# Nanobody mutations against an AraC family regulator

The target is an AraC family transcriptional regulator from Fodinibius.

Target sequence: MQEKKYCYKPIHLKLSLNILKKNLKQITSVQDWARYMGYSRSYFSTSFSEHFGETPYKCLCRVRYTQLHKATLQYPYKTSRAIAAEIGLKDEQALYKFLKRHYETNFTELREKLLYDKEYNN

Starting nanobody, numbered sequentially along the chain: QVQLVESGGGSVQAGGSLRLSCAASGNYLLVDTMGWFRQAPGKEREGVAALSLDLEITYYADSVKGRFTVSLDNAKNTVYLQMNSLKPEDTALYYCAATNEHPLFQVLNQKKYQYWGQGTQVTVSA

Backbone model:
């Protein structure tokens, strides 16, 4: 019987979101998230989807957006690069692609709207 | 999945107050935003108020600003709609709704919401 070289103890799937939110800067992919949870990528993807009713990738994107929203309101003048780092994205181009693909917007437009919405509706 | 149960509806005279409750159960830990919608007889359902849970940001339709307040009780997993200074035009079937995705700039758009309660009737007499 071969012991696992990584010595990771599997974390119960119910804690998946806690682990993701706590380590969002370091978890850059579903594979990273699975590793932090102590699972293979394939087992994590299947088990997560069964447990939560959505894919880990969709959930990761949603958590990134929520953190982007928070960081933008908290630090309204941080650069696109600094904001990308807050949500586990490599650089400004990754942030651009993320926003374009999932929300059909860019960071300049998003920031303007979020700051306006905060001031007008609160 | 997420189950939503509204309560607190009833009849009240104009100028009165009611508090609606929406209790969430099931897999509600993924819920990003909860909203209140209403449908008056012969009209389309419209957004009334919403609360982004993690951001703690509230949104209100212009017709209810200053009169309605949405709030959250984390201990009971319940969202409230406090309705003050009620008017006959507030008469409607009120629905609680929830979404796992943040409704970007369209927080009061019912098409952004995945889970719905059965509704509770509010009737405001002149």
């Amino acid at each position: 019987m071969q012991e696992k070289k990584y010595c990771y103890k599997p974390i119960h799937l119910k804690l998946s979101l806690n682990i993701l939110k706590k380590n969002l800067k370091q978890i850059t992919s579903v594979q990273d998230w699975a590793r932090y949870m102590g699972y293979s990528r394939s087992y994590f993807s299947t088990s997560f989807s069964e447990h939560f009713g959505e894919t880990p990738y969709k959930c990761l994107c949603r958590v990134r957006y929520t953190q982007l929203h928070k960081a933008t309101l908290q630090y309204p003048y941080k650069t696109s690069r600094a904001i990308a780092a807050e949500i586990g994205l490599k650089d400004e181009q990754a942030l651009y692609k993320f926003l374009k693909r999932h929300y059909e917007t860019n960071f300049t437009e998003l920031r303007e709207k979020l700051l306006y919405d905060k001031e007008y509706n609160n | 999945q997420v189950q939503l149960v509204e309560s607190g509806g009833g009849s009240v005279q104009a100028g009165g107050s009611l508090r609606l409750s929406c209790a969430a159960s099931g897999n509600y830990l993924l819920v990003d935003t909860m909203g209140w919608f209403r449908q008056a007889p012969g009209k389309e359902r419209e957004g009334v108020a919403a609360l982004s849970l993690d951001l703690e940001i509230t949104y209100y339709a212009d017709s209810v600003k200053g009169r309605f307040t949405v709030s959250l009780d984390n201990a009971k997993n319940t969202v409230y709609l406090q309705m003050n200074s009620l008017k006959p035009e507030d008469t409607a079937l009120y629905y609680c709704a929830a979404t796992n995705e943040h409704p970007l700039f369209q927080v009061l758009n019912q098409k952004k919401y995945q889970y719905w309660g059965q509704g509770t009737q509010v009737t405001v007499s002149a």

All structures and outcomes here are computational predictions, and none comes from an experiment.

## E101R

Problem: The starting binder is the first reference. What does E101R, a charge reversal in CDR3, do?

Solution: It is predicted to be deleterious. Neither binder can be placed reliably on the target, so contacts offer no explanation.

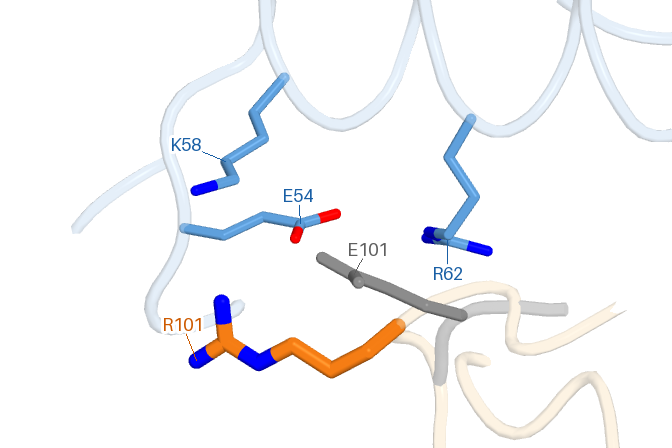
E101R with target Glu54, Lys58 and Arg62, showing the old side chain in gray, the new one in orange and target residues in blue. In every panel, a dashed line is a polar contact in that particular model; a bond that most other predictions lack is treated as absent in the text.

## H102F

Problem: How does H102F, which puts a nonpolar ring in CDR3, fare?

Solution: The calculation disfavors it. The binding mode is uncertain with either ring, leaving the cause open.

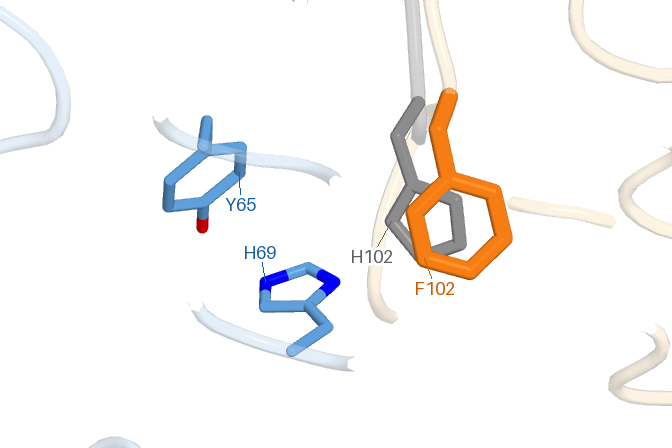
H102F beside target Tyr65 and His69.

## T58Q+F105K

Problem: What follows from T58Q+F105K, a longer polar residue in CDR2 and a positive charge in CDR3?

Solution: The pair is inferior by the score. No dependable complex emerges, and the two effects cannot be separated.

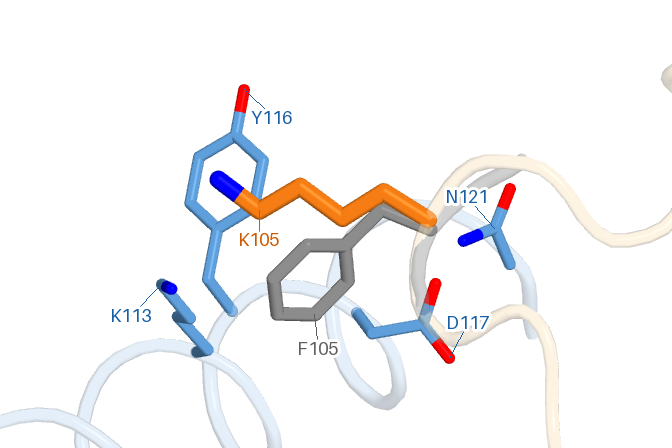
F105K near target Lys113, Tyr116, Asp117 and Asn121, with the old binder laid onto the new pose.

## L30I

Problem: Does moving a side-chain branch in CDR1 with L30I matter?

Solution: It is predicted to be neutral, plausibly because the residues are so alike. Placement remains uncertain, and the reference stays.

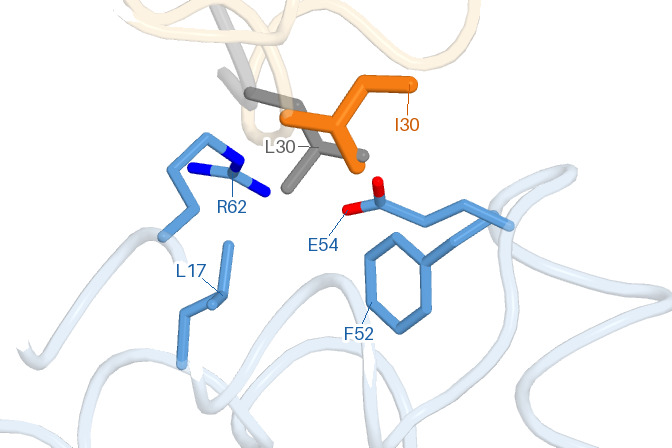
L30I among target Leu17, Phe52, Glu54 and Arg62.

## L104V

Problem: What happens when L104V shortens a hydrophobic side chain in CDR3?

Solution: The mutation is predicted to be beneficial, and this design becomes the reference. A defined complex now appears, with binder Val104 against target Leu110, Lys113 and Leu114. The compact valine may fit this largely nonpolar helical patch more easily than leucine.

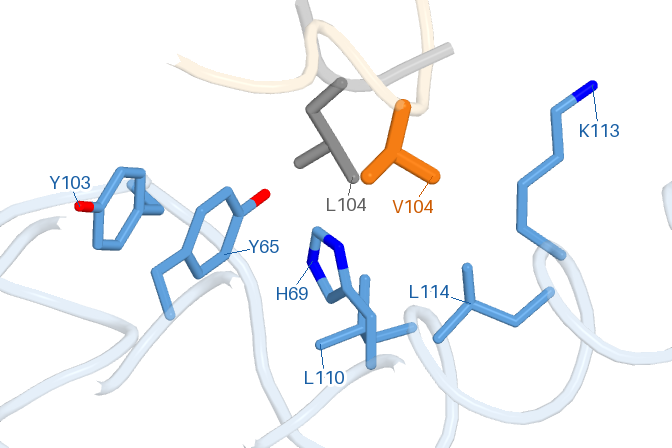
L104V with target Tyr65, His69, Tyr103, Leu110, Lys113 and Leu114.

## D54Y

Problem: How does D54Y, trading a CDR2 acid for an aromatic ring, compare?

Solution: It is strongly disfavored. Binder Asp54 lies against target Thr66 and Lys70, whereas the tyrosine design has no reliable placement. Losing a negative charge beside a lysine is a likely cost, and bulk may add to it.

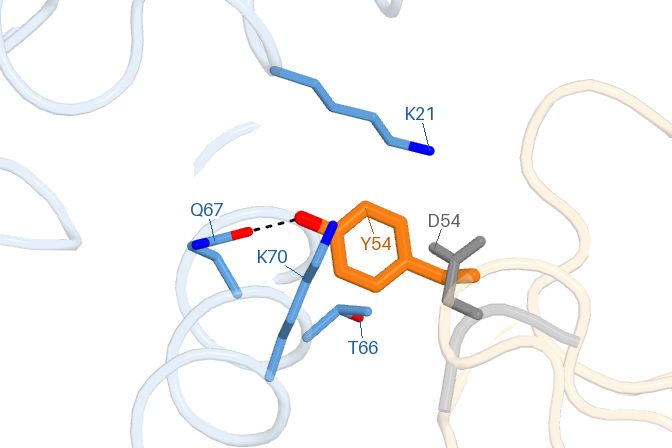
D54Y near target Lys21, Thr66, Gln67 and Lys70.

## L30Y

Problem: What does an aromatic side chain in CDR1, L30Y, do?

Solution: The design is inferior by the score. Binder Leu30 rests on target Leu17 and Phe52, and with tyrosine the complex becomes uncertain. This oily patch may be a poor home for a hydroxyl group.

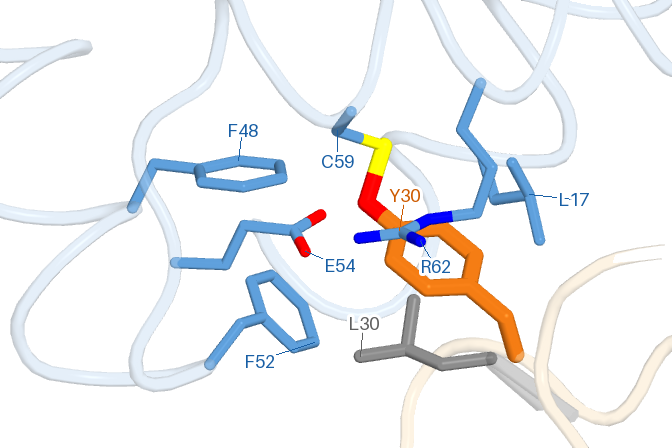
L30Y among target Leu17, Phe48, Phe52, Glu54, Cys59 and Arg62.

## N27S+E101D

Problem: What if N27S+E101D shortens polar side chains in both CDR1 and CDR3?

Solution: The combination is predicted to be deleterious. In the reference, binder Asn27 grazes target His51 and Phe52, while binder Glu101 meets target Arg62 and Tyr65 and hydrogen-bonds to target Tyr103. The new design lacks a settled position. Aspartate may not reach as far, but either mutation could be responsible.

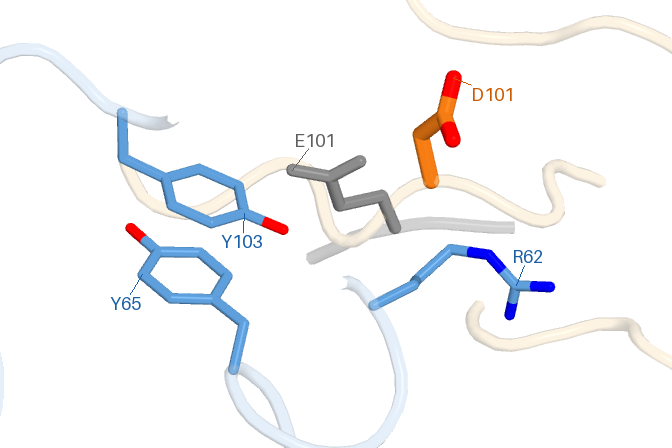
E101D beside target Arg62, Tyr65 and Tyr103.

## E101M+F105S

Problem: How does CDR3 respond when E101M+F105S removes a charge and a ring?

Solution: The calculation disfavors the pair. It replaces binder Glu101, with its hydrogen bond to target Tyr103, and binder Phe105, which lies along target Glu109 and Lys113. The binding mode becomes unclear, and either loss might explain that.

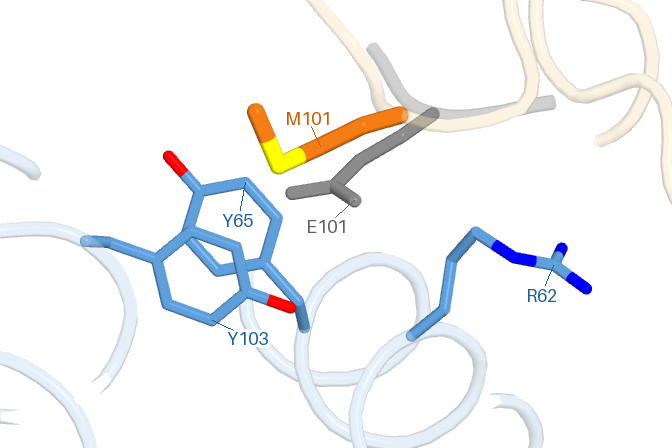
E101M beside target Arg62, Tyr65 and Tyr103.

## D54M

Problem: What comes of D54M, a flexible, uncharged replacement in CDR2?

Solution: It is inferior by the score. Binder Asp54 touches target Thr66 and Lys70, but methionine yields no trustworthy complex. Together with the tyrosine result, this suggests that the acid matters.

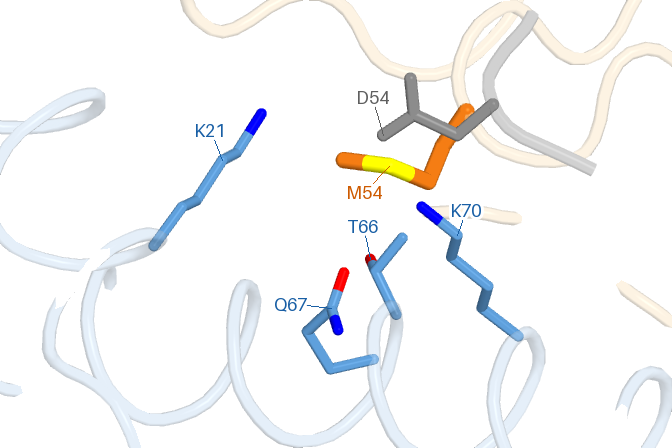
D54M near target Lys21, Thr66, Gln67 and Lys70.

## H102N

Problem: What is the effect of H102N, exchanging a CDR3 ring for a small amide?

Solution: The calculation favors it, and it joins L104V in the reference. Binder His102 simply rests against target His69, whereas Asn102 hydrogen-bonds to that residue and contacts target Tyr65. Elsewhere, binder Leu29 gains target Phe52 and binder Phe105 gains target Leu114. These gains apparently outweigh binder Glu101 leaving target Tyr103 and binder Tyr59 leaving target Asp117.

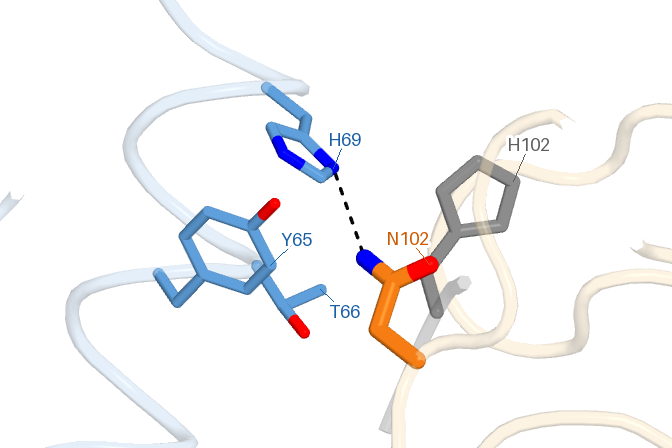
H102N with target Tyr65, Thr66 and His69.

## N27W

Problem: How does N27W, which adds a large ring system to CDR1, fare?

Solution: It is predicted to be strongly deleterious. Binder Asn27 touches target Phe52 and hydrogen-bonds to its backbone, while the tryptophan design cannot be placed with confidence. The bulky ring probably cannot reproduce that close polar fit.

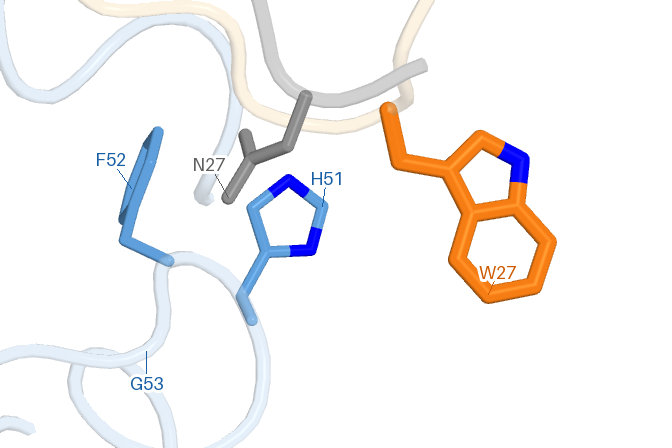
N27W near target His51, Phe52 and Gly53, with the variant laid onto the earlier design's pose.

## L30W

Problem: What does tryptophan do further along CDR1, as L30W?

Solution: The score is about level, so leucine stays. Binder Trp30 keeps target Leu17 but exchanges Phe52 and Glu54 for Arg62 and Val63. Binder Asn27 loses its bond to the target backbone, and binder Val104 leaves target His69. Gains and losses seem to cancel, so size alone is unlikely to explain the L30Y result.

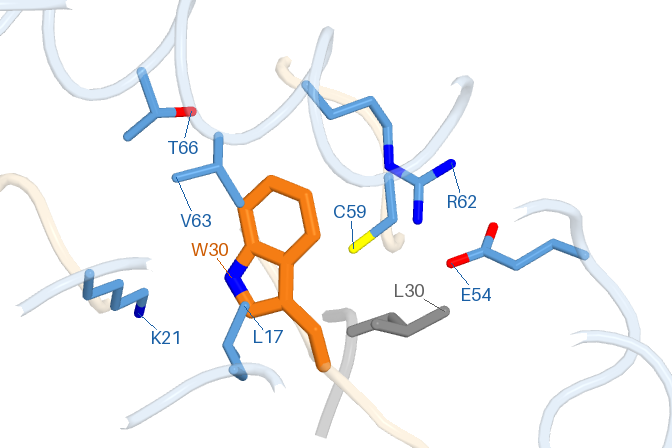
L30W among target Leu17, Lys21, Glu54, Cys59, Arg62, Val63 and Thr66.

## N100R

Problem: What happens when N100R puts a long, positive side chain in CDR3?

Solution: The design is superior by the score and becomes the reference. Binder Arg100 keeps the backbone hydrogen bond that Asn100 makes to target Arg62. It adds a salt bridge with target Glu54 and a hydrogen bond to the backbone of target Phe52, so reach and charge probably both help.

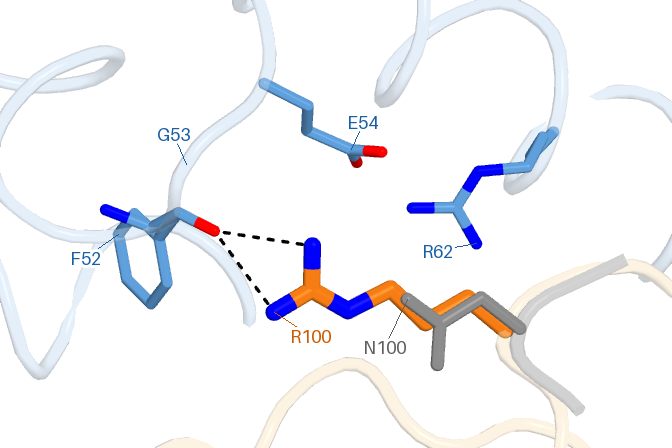
N100R with target Phe52, Gly53, Glu54 and Arg62.

## N102H

Problem: With Arg100 in the binder, what does restoring the CDR3 histidine through N102H do?

Solution: The calculation strongly disfavors it. Binder Asn102 contacts target Tyr65 and hydrogen-bonds to Thr66 and His69, but histidine retains only His69 as a partner. Binder Phe105 also loses target Leu114. The small amide appears to suit this helix better than either ring tried.

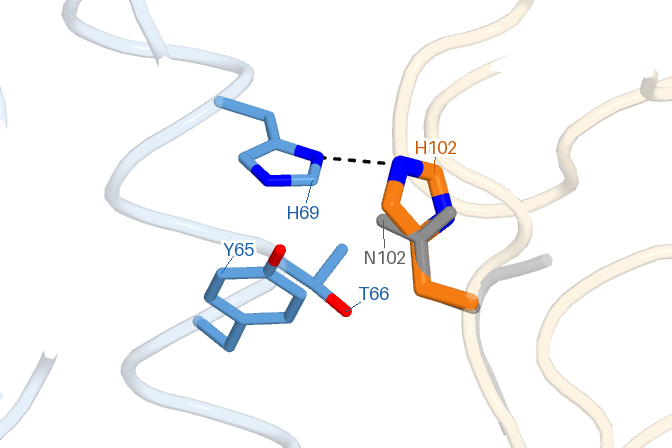
N102H with target Tyr65, Thr66 and His69.

## D54E+I57L

Problem: How do two conservative CDR2 mutations, D54E+I57L, compare with the reference?

Solution: Together they are predicted to be beneficial, and both are carried forward. Binder Asp54 forms a salt bridge with target Lys21. Glutamate bridges both Lys21 and Lys70, touches Thr66 and hydrogen-bonds to Gln67. Binder Ile57 brushes target Leu73 and Asn122, and leucine brushes only Leu73, while binder Val104 loses target His69. The longer acid is the likelier contributor, though no design isolates it.

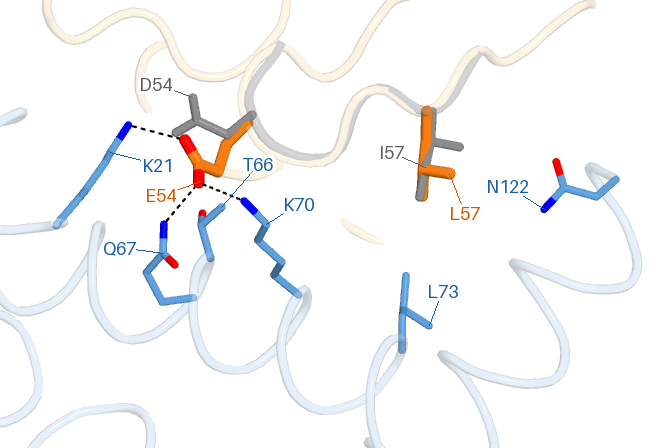
D54E+I57L with target Lys21, Thr66, Gln67, Lys70, Leu73 and Asn122.

## L53V

Problem: What follows when L53V shortens a hydrophobic residue in CDR2?

Solution: The design is far inferior by the score. Neither residue steadily touches the target, so the effect is presumably indirect, perhaps through loop shape. Binder Asp32 loses its hydrogen bond to target Thr66, binder Phe105 leaves target Asp117, and binder Val104 shifts from target Tyr65 to His69 and Leu114.

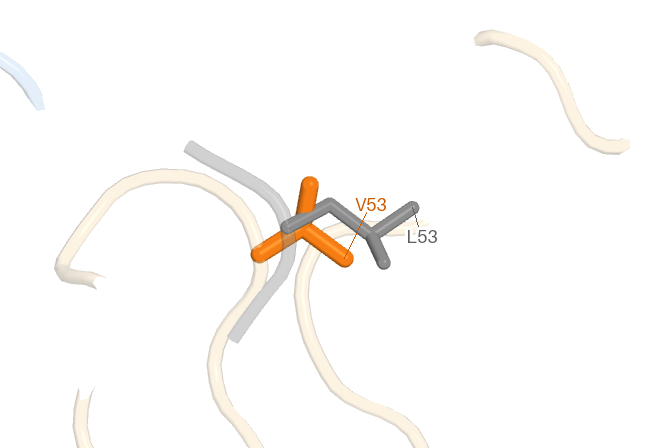
L53V, with no target residue close enough to be drawn.

## L29E

Problem: What does a negative charge in CDR1, L29E, change?

Solution: It is predicted to be neutral and is not kept. Binder Leu29 sits against target Lys14 and Phe52, whereas glutamate only skims these and Leu17. Binder Glu54 settles against target Lys70 while binder Leu55 leaves target Thr66, so the changes may balance.

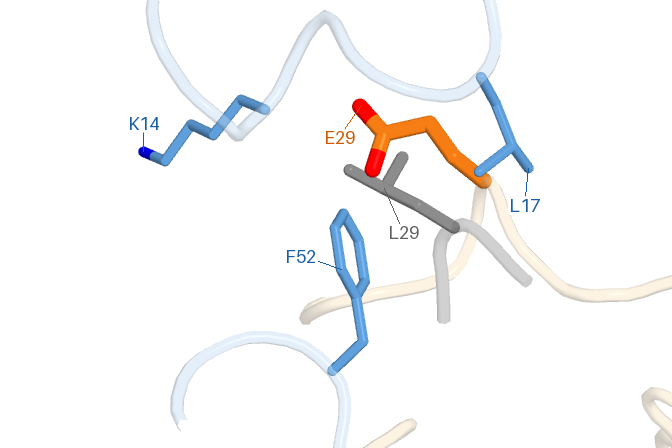
L29E near target Lys14, Leu17 and Phe52.

## D54E+I57L+N100R+H102N+L104V

The best design carries these five mutations. It is far superior to the start by the score, and its interface is predicted with moderate confidence.

Final sequence: QVQLVESGGGSVQAGGSLRLSCAASGNYLLVDTMGWFRQAPGKEREGVAALSLELELTYYADSVKGRFTVSLDNAKNTVYLQMNSLKPEDTALYYCAATRENPVFQVLNQKKYQYWGQGTQVTVSA

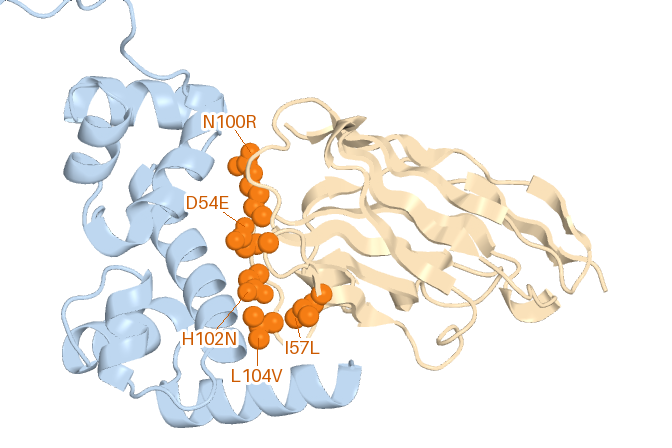
The whole final complex, with the target in pale blue, the binder in pale orange and side chains that differ from the start as orange spheres.

In CDR3, the predictions favor a small amide at 102, hydrogen-bonding to target Thr66 and His69, and a compact hydrophobic residue at 104, against target Tyr65. They favor arginine at 100, which bonds to the backbone of target Phe52, although its salt bridge is absent from the final model. Binder Glu101 lies against target Arg62, and binder Phe105 covers target Leu110, Lys113, Leu114 and Asp117. Both seem worth keeping, though Phe105 is never mutated alone.

In CDR2, the predictions favor an acid at 54, between target Lys21 and Lys70, with glutamate preferred when paired with binder Leu57. Binder Leu55 adds nonpolar contact with target Thr66, His69 and Lys70. In CDR1, they favor asparagine at 27 for bonding to the target backbone and accept several hydrophobic shapes at 30, near target Leu17, while binder Asp32 hydrogen-bonds to target Thr66.

The calculations argue against rings at binder positions 27 and 102, tyrosine at 30, uncharged bulk at 54 and charge reversal at 101. They also disfavor valine at 53, a sign that a residue can matter without steadily touching the target.